The target is pyridoxine 5'-phosphate synthase from Solidesulfovibrio magneticus, an enzyme of vitamin B6 biosynthesis.

Its sequence is: MPLLAVNVDHVATIRQARLAKSPDPVAAAALAELGGARAIIVHLREDRRHIGDRDVHVLRETIKTRLHLEMAATEEMLGIALKRKPDMVCLVPEKRQELTTEGGLGVAGREAELAAYVAKLAEAGIPTSLFIDPDPRQIEASKAVGAAYVELHTGAFADAATPAARQKELDRLLAAIPLAKSQGLGVNLGHGLDYDNIYAFKDTPGVSEYSIGHSIVARAVLTGMVEAVSTMCAIIDGFPD

The starting design is a 63-residue minibinder: MKFFAHLISKDEEILDEVAILLVEIGKTLPGNDPEKIIEYMKEELGDSENAKKVVEKIKKRLS

The site on the target combines a nonpolar helical patch (V26, A27, A30, L31, L34), bordered by D24 and E33, with a more polar stretch running from R54 through V58, E61 and T62 into a loop at K64. The binder meets it with an N-terminal loop and its first helix. All structures and outcomes here are computational predictions, untested by experiment.

The first variant makes L21->M and I25->V in the binder's first helix, where L21 rests against target V26, A27 and T62, and I25 against target A27 and L31. Computed binding goes up, and this becomes the current lead. V25 keeps both partners, while M21 loses only T62. Binder T28 and L29 now reach target L31, and binder F3 gains a backbone hydrogen bond to target K64. A flexible methionine and a smaller valine may let the helix settle better, though their contributions cannot be separated.

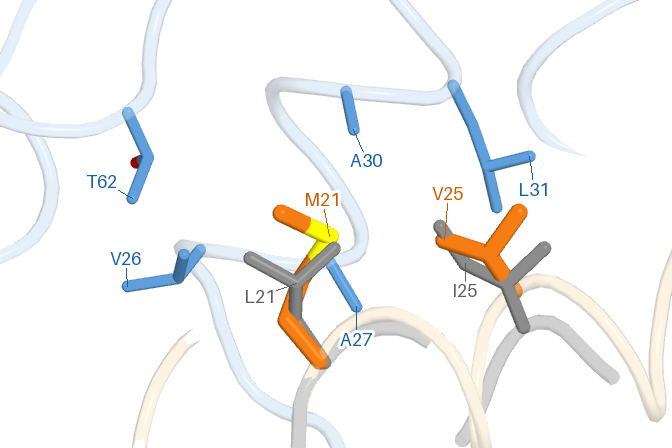
L21->M and I25->V, with old side chains in gray, new ones in orange, and target V26, A27, A30, L31 and T62 in blue. Dashes in these pictures mark polar contacts in a single prediction; a bond that most other predictions lack is treated as absent in the text.

Next, K10->D is paired with the reversion M21->L. Loop residue K10 lies against target E61 and hydrogen-bonds to its backbone; M21 covers target V26 and A27. The calculation strongly disfavors the pair, and the binder is no longer reliably placed. Repulsion between aspartate and E61 is plausible, but the leucine may contribute too.

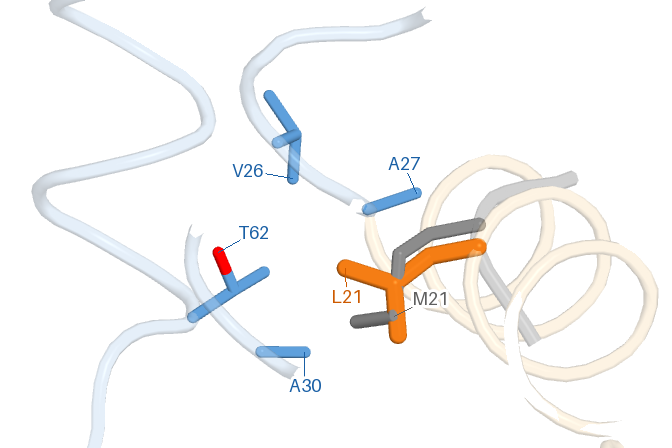
M21->L beside target V26, A27, A30 and T62.

H6->Y replaces a loop histidine that hydrogen-bonds to the backbone of target T62 and leans on target K64. This is a far poorer predicted binder. Its placement is too uncertain to read contacts from, but tyrosine presumably cannot reproduce the histidine's bonding geometry.

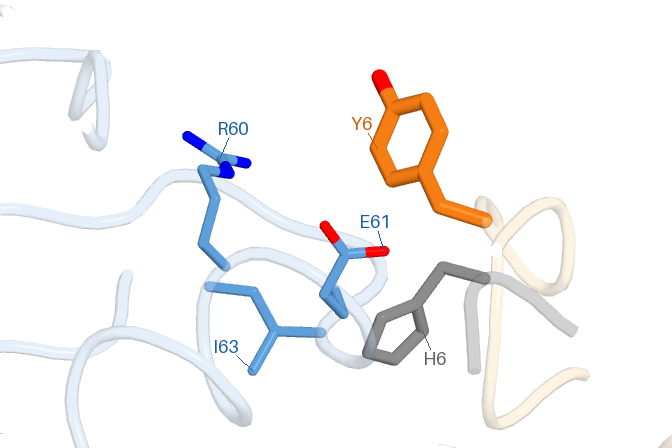
H6->Y near target R60, E61 and I63, with the old binder laid onto the new pose.

V18->T adds a hydroxyl to a first-helix residue that only grazes target T62. Computed binding is essentially unchanged, and the current lead stays. The similarly shaped threonine remains marginal to the interface. Gains elsewhere, such as binder I14 meeting target H57, may offset losses such as binder T28 leaving target L31.

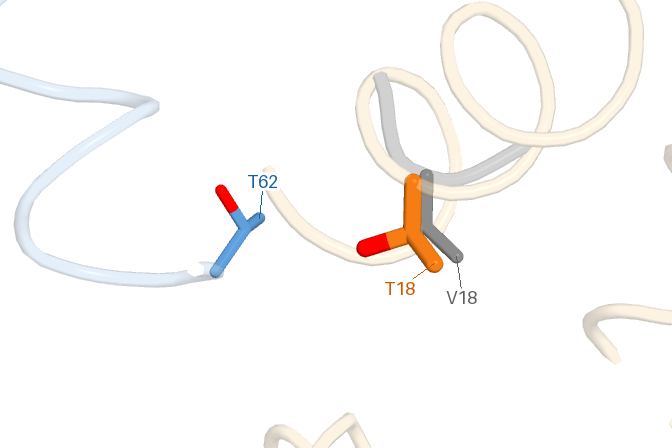
V18->T beside target T62.

F4->N, H6->W and L29->F come together. F4 brushes target A30, H6 holds target T62 and K64, and L29 covers target L31 and L34. The variant underperforms in silico. The binder shifts, with N4 bonding to the backbone of target T62 and I63, and W6 making a backbone-to-backbone bond with target E61. F29 scarcely reaches L34, and binder F3 leaves target E33 and L34. The new polar contacts apparently do not repay the lost packing.

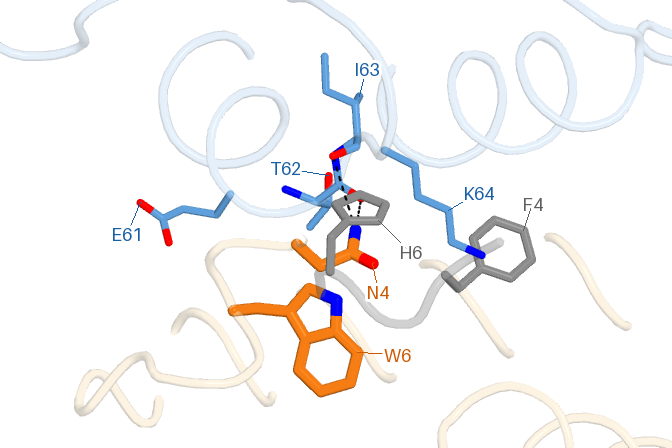
F4->N and H6->W near target E61, T62, I63 and K64, with the old binder superimposed on the new pose.

I8->V in the loop and L15->Q in the first helix alter residues with no lasting target contact. The calculation is indifferent, and the pair is not kept. Neither new side chain engages the target, although binder T28 and L29 slip off target L31.

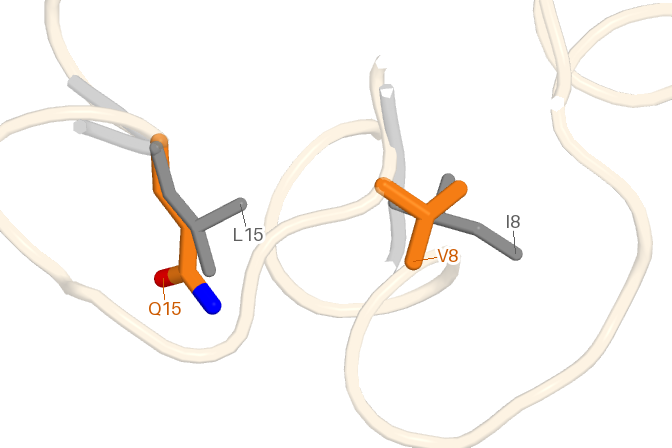
I8->V and L15->Q, with no target residue close enough to draw.

K10->R and I14->Q change two residues that both lie against target E61. Computed binding drops sharply, leaving no dependable pose. Since arginine preserves the charge, the loss of nonpolar isoleucine is the likelier cause, though this variant does not isolate it.

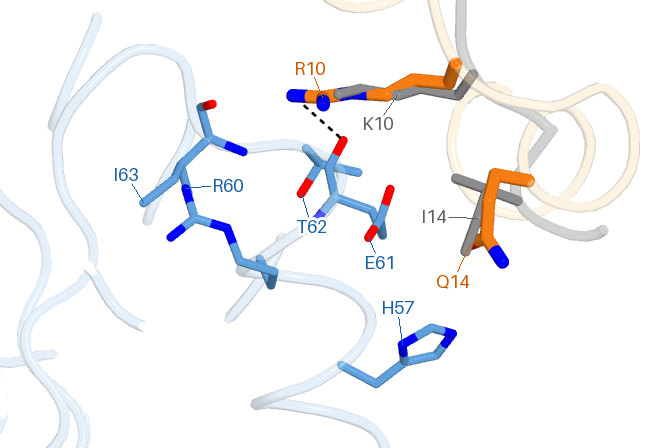
K10->R and I14->Q with target H57, R60, E61, T62 and I63.

M1->S changes the binder's first residue, which has no stable partner on the target. Predicted binding holds level, so methionine stays. Serine is equally unengaged, and the small contact changes elsewhere seem to matter little.

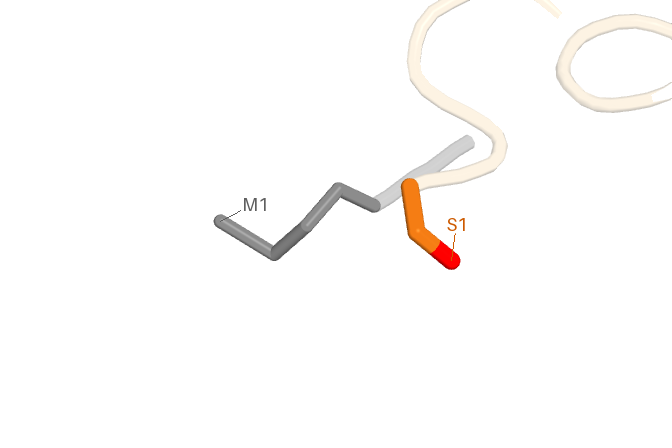
M1->S, with no target residue within drawing range.

The next variant carries F3->W and E17->Q. Loop residue F3 sits among target E33, L34 and K64, while E17 in the first helix forms a salt bridge with target R54 and touches target V58. The combination is expected to hurt. W3 keeps its neighbors but loses the backbone bond to K64, Q17 makes only a hydrogen bond to R54, and binder T28 and L29 lift off the target's leucines. Either the bulkier ring or the missing charge could be responsible.

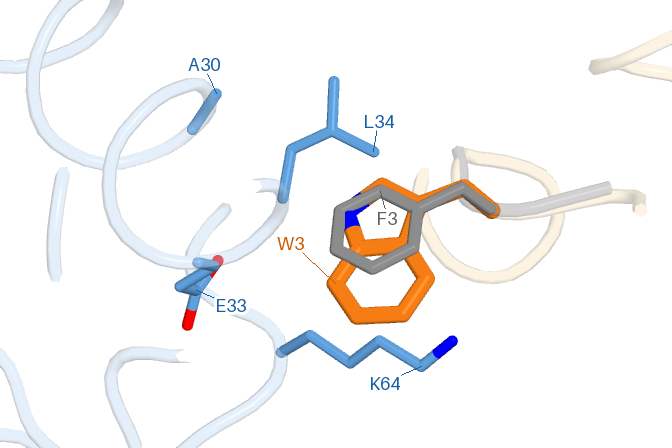
F3->W among target A30, E33, L34 and K64.

F4->W and H6->Y enlarge two loop rings, the first skimming target A30 and the second engaging target T62 and K64. This variant underperforms badly in silico and has no trustworthy placement. The result echoes H6->Y alone, and tryptophan offers no evident rescue.

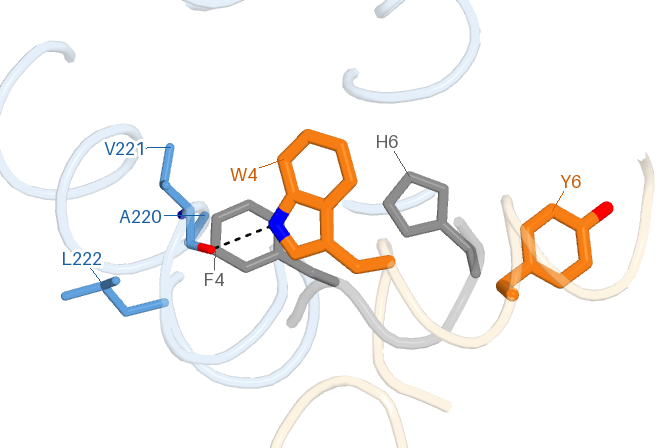
F4->W and H6->Y near target A220, V221 and L222, with the old binder overlaid on the new pose.

V18->T returns with P30->V in the first helix and M41->F in the second. Of the old residues, only V18 reaches the target, lightly, at T62. The calculation favors this variant, which becomes the current lead. The contacts do not explain why: T18 still just grazes T62, V30 and F41 stay off the interface, and binder K10 loses its hydrogen bond to target E61. As V18->T alone is neutral, the other mutations may help by adjusting the binder's own fold.

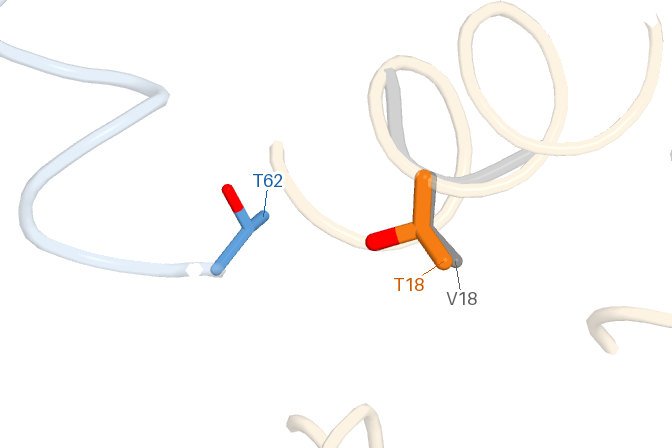
V18->T next to target T62.

F3->H, H6->R and L29->R alter the residues that meet target E33, L34 and K64, target T62 and K64, and target L31 and L34, respectively. The result is a poorer predicted binder. H3 retains only its backbone bond to K64, and R29 merely skims the leucines and target V226. R6 bonds to the target backbone but approaches the like-charged target R60. Lost nonpolar packing and repulsion probably both count.

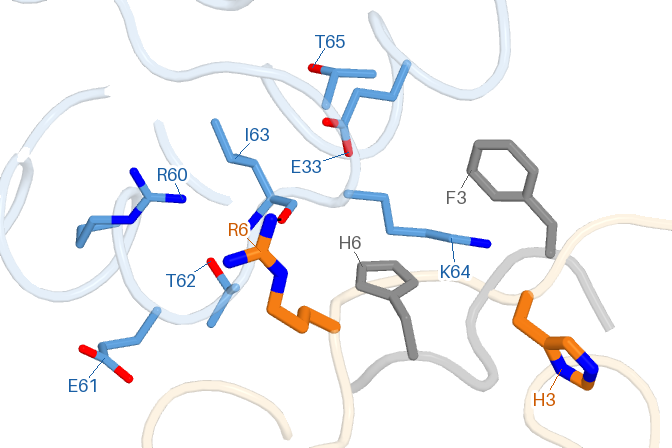
H6->R and F3->H with target E33 and the stretch from R60 to T65.

F3->K alone puts a charged chain where the ring meets target E33, L34 and K64. Computed binding goes down. Lysine hardly reaches L34 and forms no salt bridge with E33. Binder H6 also loses its bond to target T62, and binder D11 nears the like-charged target E61. The phenyl ring seems to help position the whole loop.

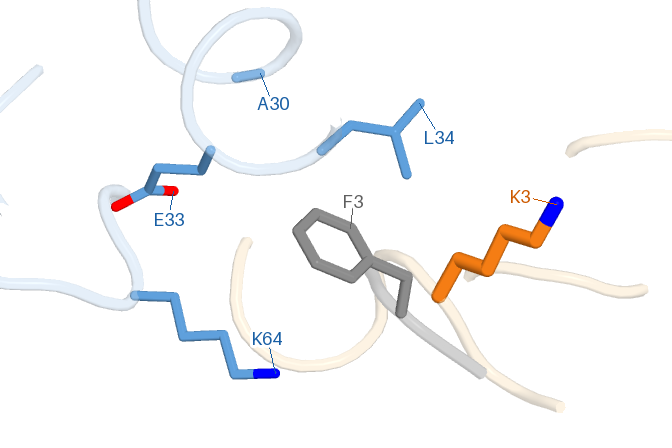
F3->K beside target A30, E33, L34 and K64.

F3->K is then combined with H6->E, replacing both that ring and the histidine bonded to target T62. The pair is disfavored by the calculation. K3 touches target L34 and E6 touches target K64, but neither forms a salt bridge, and the T62 bond is gone. Complementary charges appear to be a poor substitute for the original fit.

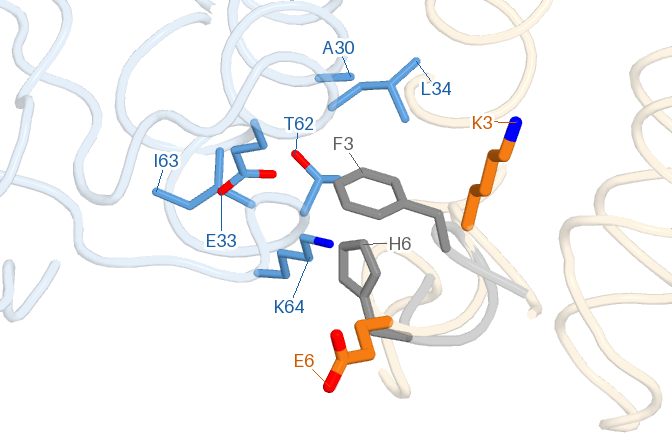
F3->K and H6->E with target E33, L34, T62 and K64.

I14->K changes only the isoleucine lying against target E61. It is expected to hurt severely, and the binder finds no well-defined position. Although lysine could in principle pair with glutamate, this spot probably needs nonpolar packing against the carbon portion of E61.

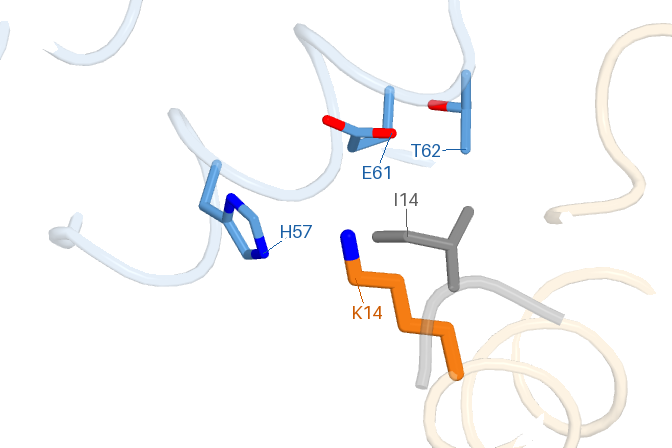
I14->K near target H57, E61 and T62.

L15->Q now appears alone, at a position with no persistent target contact. It outperforms the current lead in silico and is carried forward. Q15 stays off the target, but binder M21 regains contact with target T62, suggesting an indirect adjustment of the helix. The same mutation is neutral alongside I8->V in the earlier lead, so its benefit seems to depend on context.

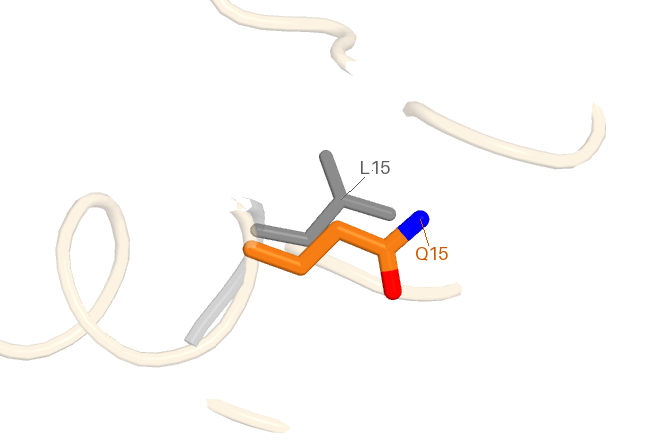
L15->Q, with no target residue near enough to show.

M1->S, T18->V and the second-helix mutation I38->V follow. T18 lightly touches target T62, and the other two have no steady partner. Computed binding falls. The new residues are just as peripheral, but binder M21 loses T62. Because the swaps at positions 1 and 18 are individually neutral in the earlier lead, altered internal packing at 38 is a reasonable but unproven suspect.

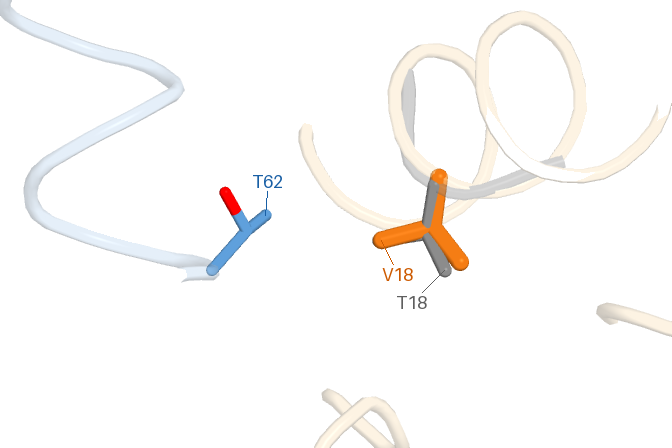
T18->V beside target T62.

F3->Y adds a hydroxyl to the ring by target E33, L34 and K64, while V25->L enlarges the side chain on target A27 and L31. The calculation heavily disfavors the variant and gives no reliable pose. Crowding at either spot could explain this.

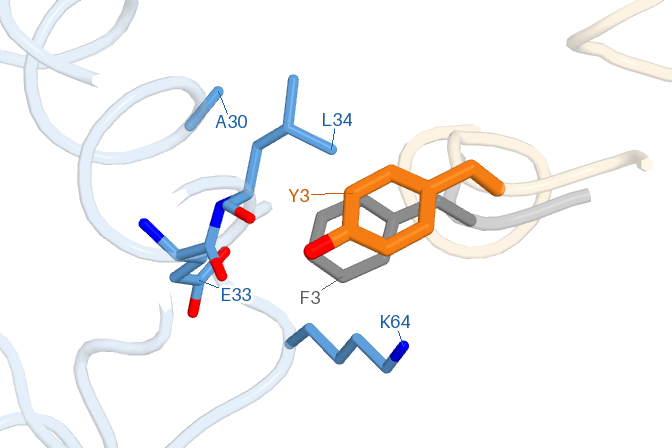
F3->Y among target A30, E33, L34 and K64.

I14->E and E17->D change the isoleucine on target E61 and the glutamate that meets target R54 and V58. This is a much poorer predicted binder, with no credible placement. E14 may repel E61, and the shorter aspartate may fall short of R54.

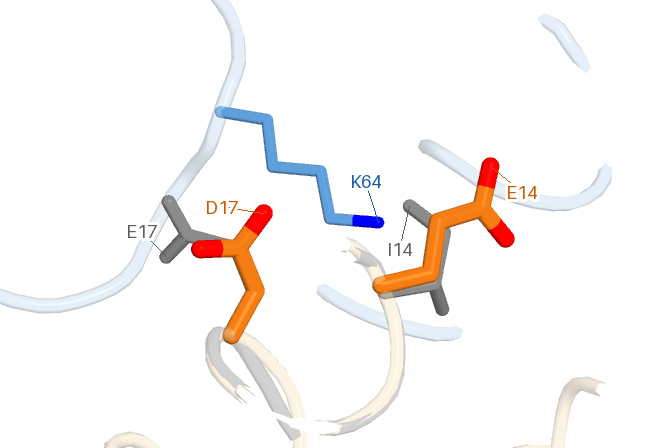
E17->D and I14->E with target K64, the old binder laid onto the new pose.

The best design overall carries L15->Q, V18->T, L21->M, I25->V, P30->V and M41->F. It is a far better predicted binder than the start, with a confidently modelled interface.

Its sequence is: MKFFAHLISKDEEIQDETAIMLVEVGKTLVGNDPEKIIEYFKEELGDSENAKKVVEKIKKRLS

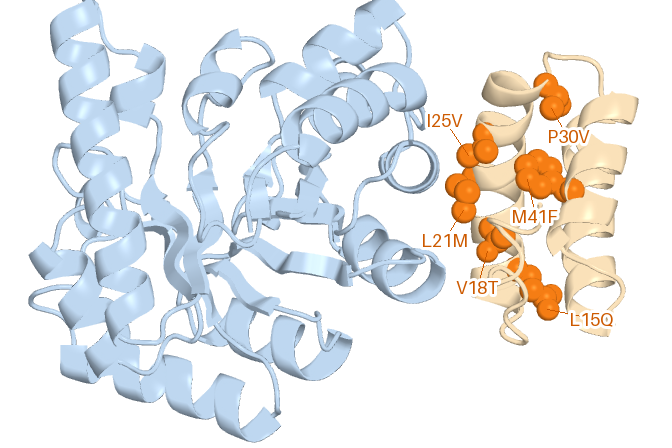
The final complex, with the target pale blue, the binder pale orange and side chains that differ from the start as orange spheres.

Against this target, the predictions favor a binder loop with phenylalanine at 3 against target E33, L34 and K64, and histidine at 6 bonded to the backbone of target T62, with binder L7 alongside. In the first helix they favor nonpolar isoleucine at 14 against target E61 and, on evidence from combined mutations only, glutamate at 17 for the salt bridge to target R54. With the same caveat, the target's nonpolar patch is best covered by flexible methionine at 21, small valine at 25 and leucine at 29, joined by binder T28.

The predictions argue against lysine at 3 or 14, even beside target acids, and against tyrosine at 6. Variants with larger rings at 3 or other polar residues at 14 also fare poorly. Once the interface is in place, further computed gains come from mutations at its edge or away from it.